# A nanobody against the strands of a polyketide cyclase family protein

A lone tryptophan sits among the strand residues that form this site, in the company of valines, isoleucines and scattered charged side chains. The target is a polyketide cyclase/dehydrase/lipid transport protein from Intrasporangiaceae, possibly one domain of it, and the binder is a nanobody. Every structure and outcome here is a computed prediction, untested by experiment.

Target sequence: MVTVMRRFAFVDRWLLPARPGEVFEVLADVDGYPRWWPEVRSMRRIDDCRGTAVVRSRLPMNLHLQMTRETVDPDEGVLRVGIRGDLLGWAQWIVIDEGEGTAAVFTQEVEPAKRAWRAAASAAPVLGRHLLVRNHEAMMHSGRASLARYLRTGPAGPAGAG

Starting nanobody: QVQLVESGGGLVQAGDSLTLSCAASGRTRLIQAMGWFRQHPGKEREFVASIRLDDGITYYADSVKGRFTISRDDVKNMVYLQMNSLKPEDTAVYYCAASYVRWNLDSPDQYVYWGQGTQVTVSS

In silico complex, binder last:
Amino acid sequence: MVTVMRRFAFVDRWLLPARPGEVFEVLADVDGYPRWWPEVRSMRRIDDCRGTAVVRSRLPMNLHLQMTRETVDPDEGVLRVGIRGDLLGWAQWIVIDEGEGTAAVFTQEVEPAKRAWRAAASAAPVLGRHLLVRNHEAMMHSGRASLARYLRTGPAGPAGAG
Amino acid sequence: QVQLVESGGGLVQAGDSLTLSCAASGRTRLIQAMGWFRQHPGKEREFVASIRLDDGITYYADSVKGRFTISRDDVKNMVYLQMNSLKPEDTAVYYCAASYVRWNLDSPDQYVYWGQGTQVTVSS
Repeated sequence: MVTVMRRFAFVDRWLLPARPGEVFEVLADVDGYPRWWPEVRSMRRIDDCRGTAVVRSRLPMNLHLQMTRETVDPDEGVLRVGIRGDLLGWAQWIVIDEGEGTAAVFTQEVEPAKRAWRAAASAAPVLGRHLLVRNHEAMMHSGRASLARYLRTGPAGPAGAG
Repeated sequence: QVQLVESGGGLVQAGDSLTLSCAASGRTRLIQAMGWFRQHPGKEREFVASIRLDDGITYYADSVKGRFTISRDDVKNMVYLQMNSLKPEDTAVYYCAASYVRWNLDSPDQYVYWGQGTQVTVSS
């Protein structure tokens, strides 16, 4: 019972009006996330396989994450990282060709590790869980809208010729 | 990516048994769980049963516990729902679904792929 209250599994499906290869390339560009996803505040590469990120959504707390590359598979459309730091677990994109567009499926299994959150989850597990779910939902809503916009304008900007 | 095809639905009488099958094909390597949902006329889909593919742990809705059994055949990429002691209240379209995650499997939001459904009708 207590373990269930600490473990989170998320599945978010983003329908995007872009080709699967274009979506995969943007999602695979880990250094590029802060350019389009406001809740990804910074990204820093440590080496070819590891990096750090700072993430902040609606809750007034920064999540400091260490990420390790686990999978980069363009043929199957899979991008996966292991996560440590303020969250423990993994996150994954699966890019799916839907003919007239692309689904980018975000999947994640994590456990919060930030001390204040662990204490709050122990004291008020229902409320703590609800707040984290809402925080995730806000970040994902923002990310989907921002990626759709980024794919339409891209790094070249609205002028197209720039 | 993953296609799911249900079979085995039909018309039966109360008290009868029925086995539904779900064939999974395509890129199934990353699927972590499969489940069955059902939709009564005019209602939203409701959870029936799920199975985690890594360790075989099963979950059931209270309304079907003791009567329904979910199982799998990894070699054939098949998942089954054995339905015993069927009641008229079990009448619904049954859907097979597949998920990339292993937790909160009673929520339809956890499932990415869905079959077209198979009708089960239980007459009194």

Numbering is sequential along each chain and follows no antibody scheme. Initially, the binder's CDR3 loop lies across the target's strands, touching Ala9, Val11, Ile94, Thr107 and Glu109, among others. CDR1 reaches the target's loop around Glu76. Each round mutates the best design so far, the incumbent, and is judged against it.

## CDR3 and its neighbouring loops

Round 1 changes asparagine 104 to aspartate in CDR3, giving a better predicted binder that becomes the incumbent. The asparagine only grazes the target's Ala9 and Arg129. Aspartate, similar in shape but negatively charged, forms a salt bridge with Arg129, which probably explains the gain in this setting.

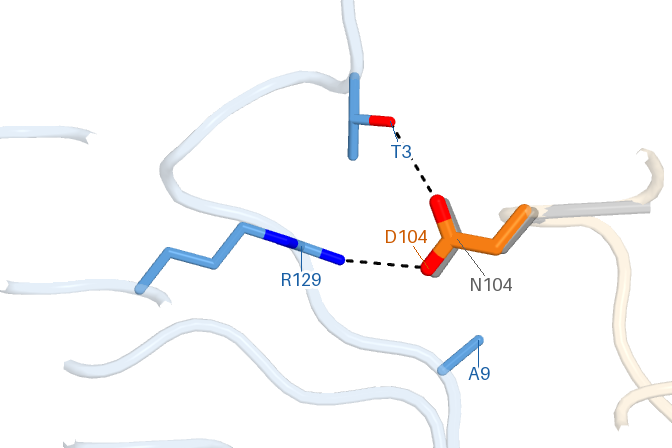
Asparagine 104 to aspartate near the target's Ala9 and Arg129, with the old side chain gray, the new one orange and target residues blue. In every panel, a dashed line is a polar contact in that particular model; the discussion ignores those that don't recur across predictions.

Round 2 combines tyrosine 59 to proline in CDR2 with valine 112 to phenylalanine in CDR3. The result is a far poorer predicted binder. Position 59 has no lasting target contact either way. Val112 brushes the target's Val11, Arg13 and Val105, while phenylalanine packs against Arg13, Ile96 and Val105. The added packing does not explain the loss; proline may strain the nanobody's backbone, but neither mutation is tested alone.

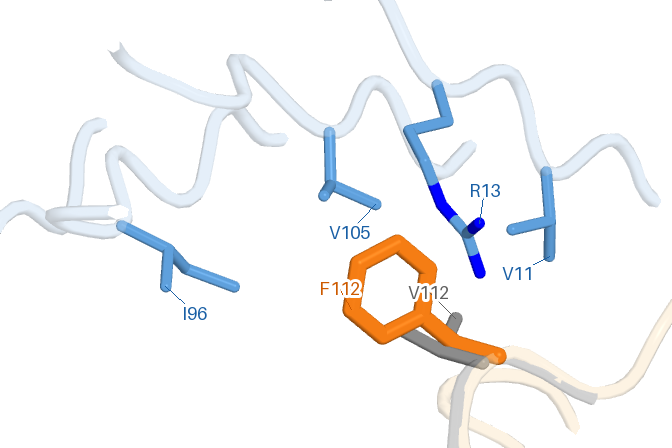
Valine 112 to phenylalanine, with the target's Val11, Arg13, Ile96 and Val105.

Round 3, tyrosine 100 to histidine in CDR3, yields a poorer predicted binder. Both rings rest on the target's Ile94 and Thr107, so the contacts offer no clear cause. The smaller, more polar histidine may cover this surface less well.

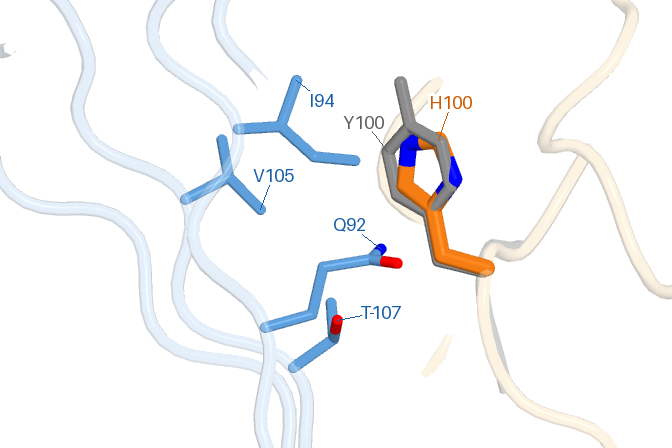
Tyrosine 100 to histidine, with the target's Gln92, Ile94, Val105 and Thr107.

In round 4, isoleucine 31 to threonine in CDR1 and aspartate 104 to asparagine make a much poorer predicted binder. Neither residue at 31 holds on to the target. Asparagine gives up the salt bridge to the target's Arg129, undoing round 1. That likely accounts for part of the drop, and threonine may add an indirect cost.

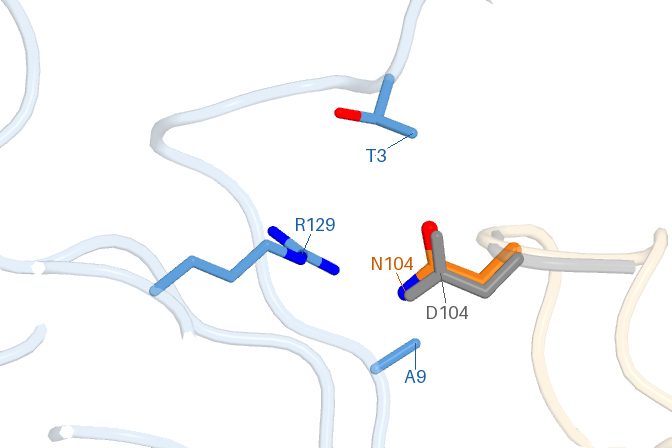
Aspartate 104 to asparagine, with the target's Ala9 and Arg129.

Round 5 pairs tyrosine 59 to threonine with valine 112 to proline, and the variant is a far poorer predicted binder. Position 59 remains away from the interface, and Pro112 loses valine's light touch on the target's Val11, Arg13 and Val105. Rounds 2 and 5 both replace Tyr59 and Val112, so we cannot tell which matters more.

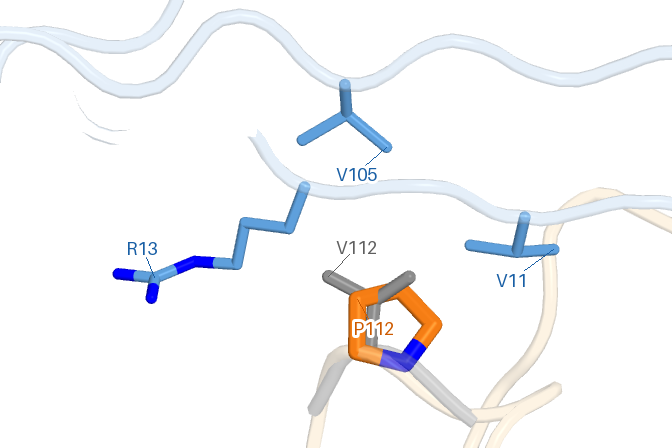
Valine 112 to proline, with the target's Val11, Arg13 and Val105.

## The Ala9 strand and the Glu76 loop

Round 6 makes two CDR3 mutations, tryptophan 103 to leucine and glutamine 110 to methionine. This is a better predicted binder, and both are carried forward. Tryptophan packs against the target's Arg7 and Ala9; the smaller leucine also reaches Phe8 and Glu109. Methionine trades glutamine's hydrogen bond to the backbone of Ala9 for packing on that residue. Nonpolar side chains of moderate size seem to suit this strand, though the credit belongs to the pair. Elsewhere, the binder's Arg27 gains a salt bridge to the target's Asp73, while the binder's Leu30 and Val101 lose some packing.

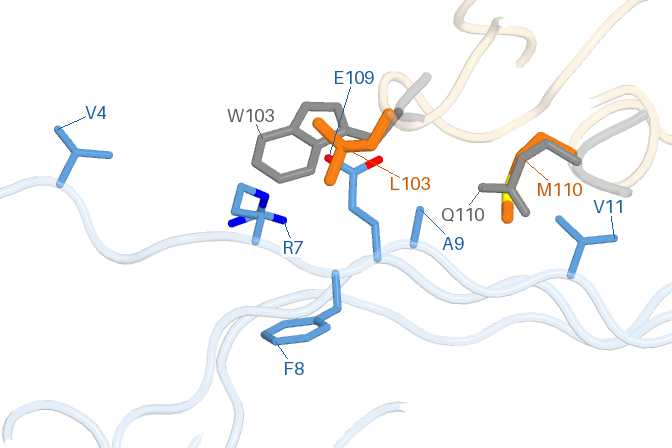
Tryptophan 103 to leucine and glutamine 110 to methionine, with the target's Arg7, Phe8, Ala9, Val11 and Glu109.

Round 7 changes arginine 27 to histidine in CDR1 and aspartate 104 to asparagine. A better predicted binder results, and it takes over as incumbent with both mutations. Arg27 lies against the target's Asp73, Glu76 and Val78, whereas histidine keeps only Glu76 and forfeits the Asp73 salt bridge. Asp104 by now only skims the target's Ala9 and Arg129, so asparagine has no salt bridge to lose. The binder's Asp109 gains a backbone hydrogen bond to the target's Arg13, but the contacts leave the improvement largely unexplained. The value of a mutation can evidently depend on the rest of the design.

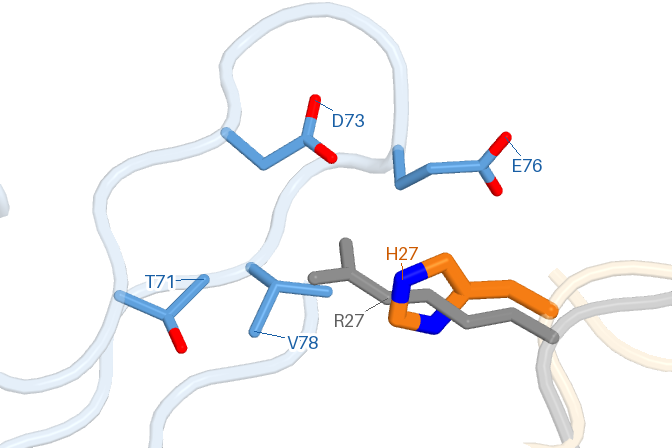
Arginine 27 to histidine, with the target's Asp73, Glu76 and Val78.

## CDR3 between Ile94 and Glu109 of the target

With tyrosine 113 to leucine, round 8 produces a far poorer predicted binder. The tyrosine only brushes the target's Ile94 and Ile96, and leucine makes no persistent contact. The binder's Tyr100 also stops packing against the target's Gln92. So large a cost for so light a contact suggests that Tyr113 helps support CDR3.

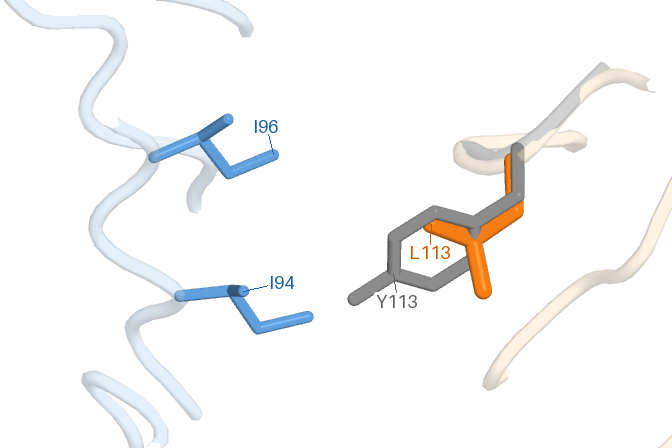
Tyrosine 113 to leucine, with the target's Ile94 and Ile96.

Round 9 takes arginine 102 to proline, which makes for a much poorer predicted binder. Arg102 hydrogen bonds through its backbone to the target's Glu109. Proline has no amide hydrogen to donate and restricts the loop's shape, either of which could explain why that contact vanishes. The pose shifts too, with the binder's Gln1 leaving the target's Glu76 and Val95 for Asp97 and Glu98.

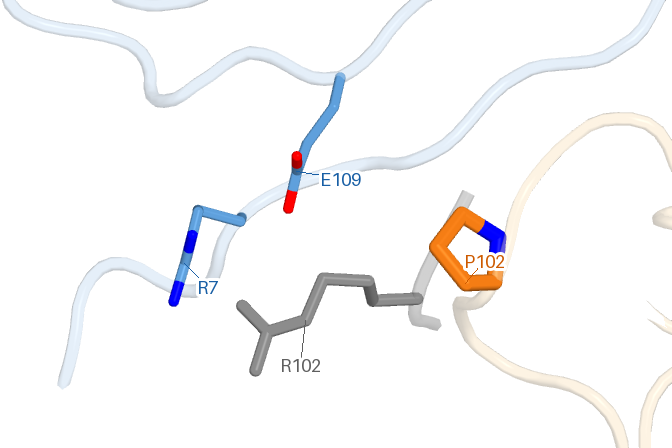
Arginine 102 to proline, with the target's Arg7 and Glu109.

In round 10, tyrosine 100 to lysine and leucine 103 to tyrosine give a far poorer predicted binder, docked in a different pose. Tyr100 covers the target's Gln92, Ile94 and Thr107; lysine leaves Thr107, packs against Val78 and Ile94, and forms a salt bridge with Glu76. Tyr103 hydrogen bonds to the target's Glu109 and touches Ala9 and Val11, but lacks leucine's contacts with Arg7 and Phe8. The new polar bonds apparently cannot make up for the original fit, although either mutation could be responsible.

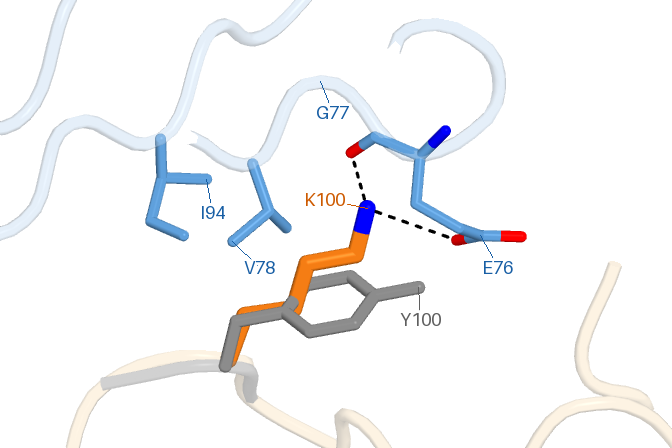
Tyrosine 100 to lysine, with the old binder laid onto the new pose, beside the target's Glu76, Val78 and Ile94.

Round 11 tries histidine 27 to arginine with leucine 103 to lysine. The pair is a far poorer predicted binder. Arginine recovers its salt bridge to the target's Asp73. Lysine keeps packing against Arg7 and Ala9 and makes a backbone hydrogen bond to the target's Glu109, but no longer packs against that residue or Phe8. A positive charge beside Arg7 may be unwelcome, though its effect cannot be separated from the change at 27.

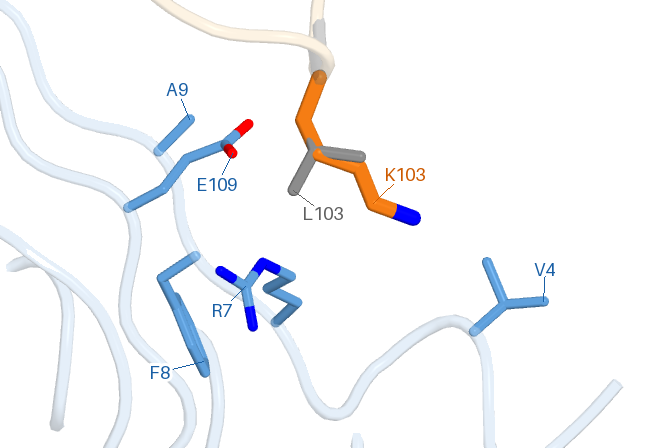
Leucine 103 to lysine, with the target's Arg7, Phe8, Ala9 and Glu109.

## CDR3 near Arg13 and Glu109 of the target

Round 12, aspartate 109 to glycine with methionine 110 to glutamine, returns a poorer predicted binder. Glycine loses the backbone hydrogen bond to the target's Arg13 and only grazes Val11. Glutamine exchanges methionine's packing on the target's Ala9 and Val11 for a hydrogen bond to the Ala9 backbone. The binder's Leu103 also slips off the target's Glu109. Less nonpolar contact and a looser loop are both plausible causes.

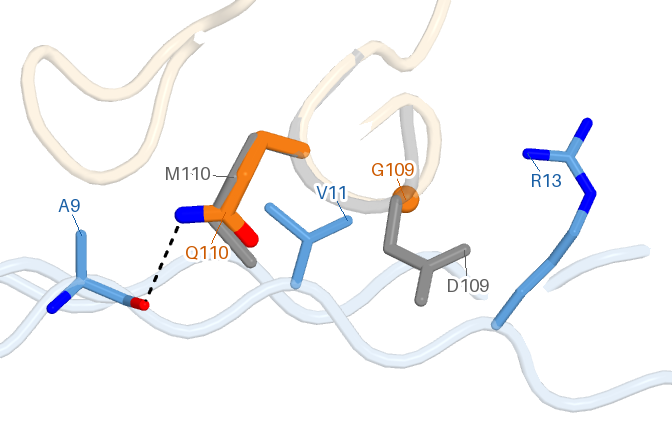
Aspartate 109 to glycine and methionine 110 to glutamine, with the target's Ala9, Val11 and Arg13.

Round 13 changes tyrosine 111 to lysine, and a much poorer predicted binder follows. Tyr111 makes a backbone hydrogen bond to the target's Arg13, while the variant cannot be placed on the target with confidence. Lysine has the same backbone groups, so the cause may be the loss of a ring that supports the loop, or repulsion from Arg13.

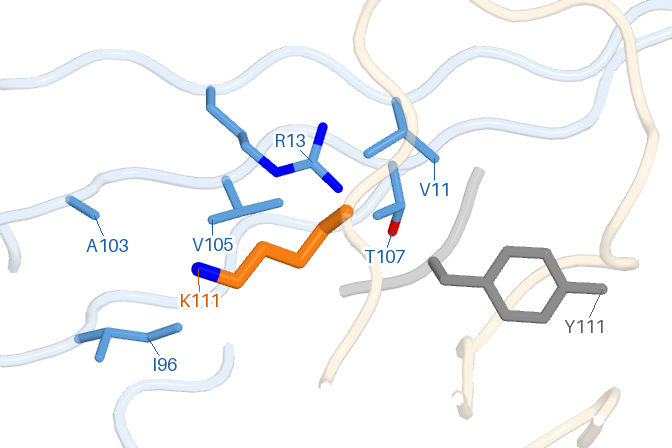
Tyrosine 111 to lysine, with the variant laid onto the earlier design's pose, near the target's Val11, Arg13 and Val105.

After aspartate 109 to glutamate in round 14, the variant is about as good a predicted binder as the incumbent, which stays. Glutamate keeps the charge, brushes the target's Val11 and loses the backbone hydrogen bond to Arg13. That bond therefore seems dispensable, and is unlikely to explain rounds 7 or 12 by itself.

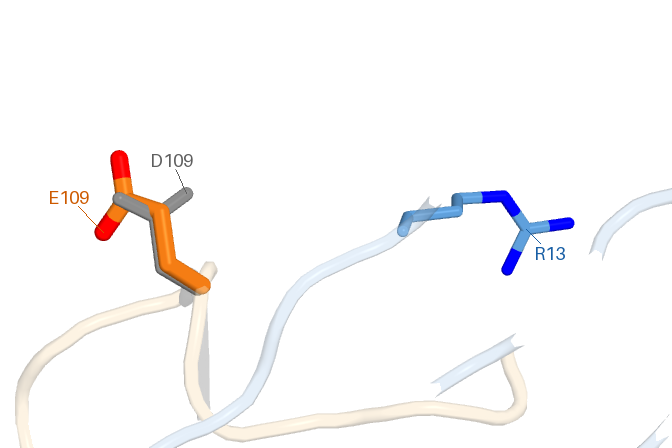
Aspartate 109 to glutamate, with the target's Arg13.

Round 15 combines arginine 102 to aspartate with tyrosine 113 to glutamate, giving a far poorer predicted binder. The incumbent's Arg102 bonds to the target's Glu109 and its Tyr113 lightly touches Ile94 and Ile96, but the variant has no reliable placement. Aspartate may be repelled by Glu109, and glutamate is a poor match for isoleucines; their separate effects are unknown.

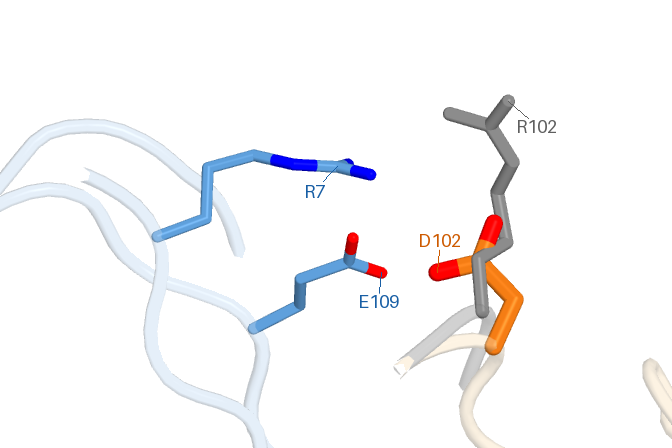
Arginine 102 to aspartate, with the target's Arg7 and Glu109.

## The whole interface

The best design overall comes from round 7. It differs from the start by arginine 27 to histidine, tryptophan 103 to leucine and glutamine 110 to methionine, with position 104 back at asparagine. It is a far better predicted binder than the starting nanobody, and its interface is modelled with confidence.

Final nanobody: QVQLVESGGGLVQAGDSLTLSCAASGHTRLIQAMGWFRQHPGKEREFVASIRLDDGITYYADSVKGRFTISRDDVKNMVYLQMNSLKPEDTAVYYCAASYVRLNLDSPDMYVYWGQGTQVTVSS

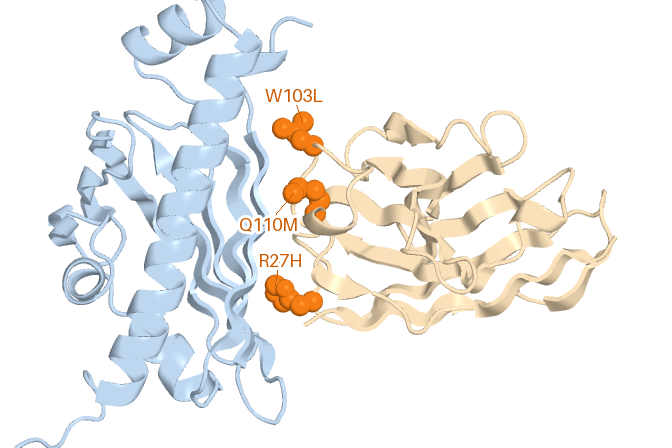
The final complex, with the target pale blue, the binder pale orange and side chains that differ from the start as orange spheres.

The predictions favor a CDR3 that lays mostly nonpolar side chains across the target's strands. The binder's Tyr100 covers Gln92, Ile94 and Thr107, and tyrosine is preferred there to histidine. Leucine at 103 and methionine at 110, supported as a pair, fit along the target's Arg7 to Val11. The binder's Val101, never varied, rests on Ala9 and the site's tryptophan, Trp90, and its Val112 rests on Val105.

The predictions also favor keeping Arg102 and Tyr111, whose backbones bond to the target's Glu109 and Arg13, along with Tyr113 despite its light contact. Binder position 109 accepts either acidic residue, and histidine at 27 suits the Glu76 loop in the combinations tried.

They disfavor proline at 102 and lysine at 111, and, on the weaker evidence of paired mutations, charges at 100, 103 and 113 or an acid at 102. An extra salt bridge is no guarantee of a better predicted binder, especially when it comes with a loss of packing along the strands.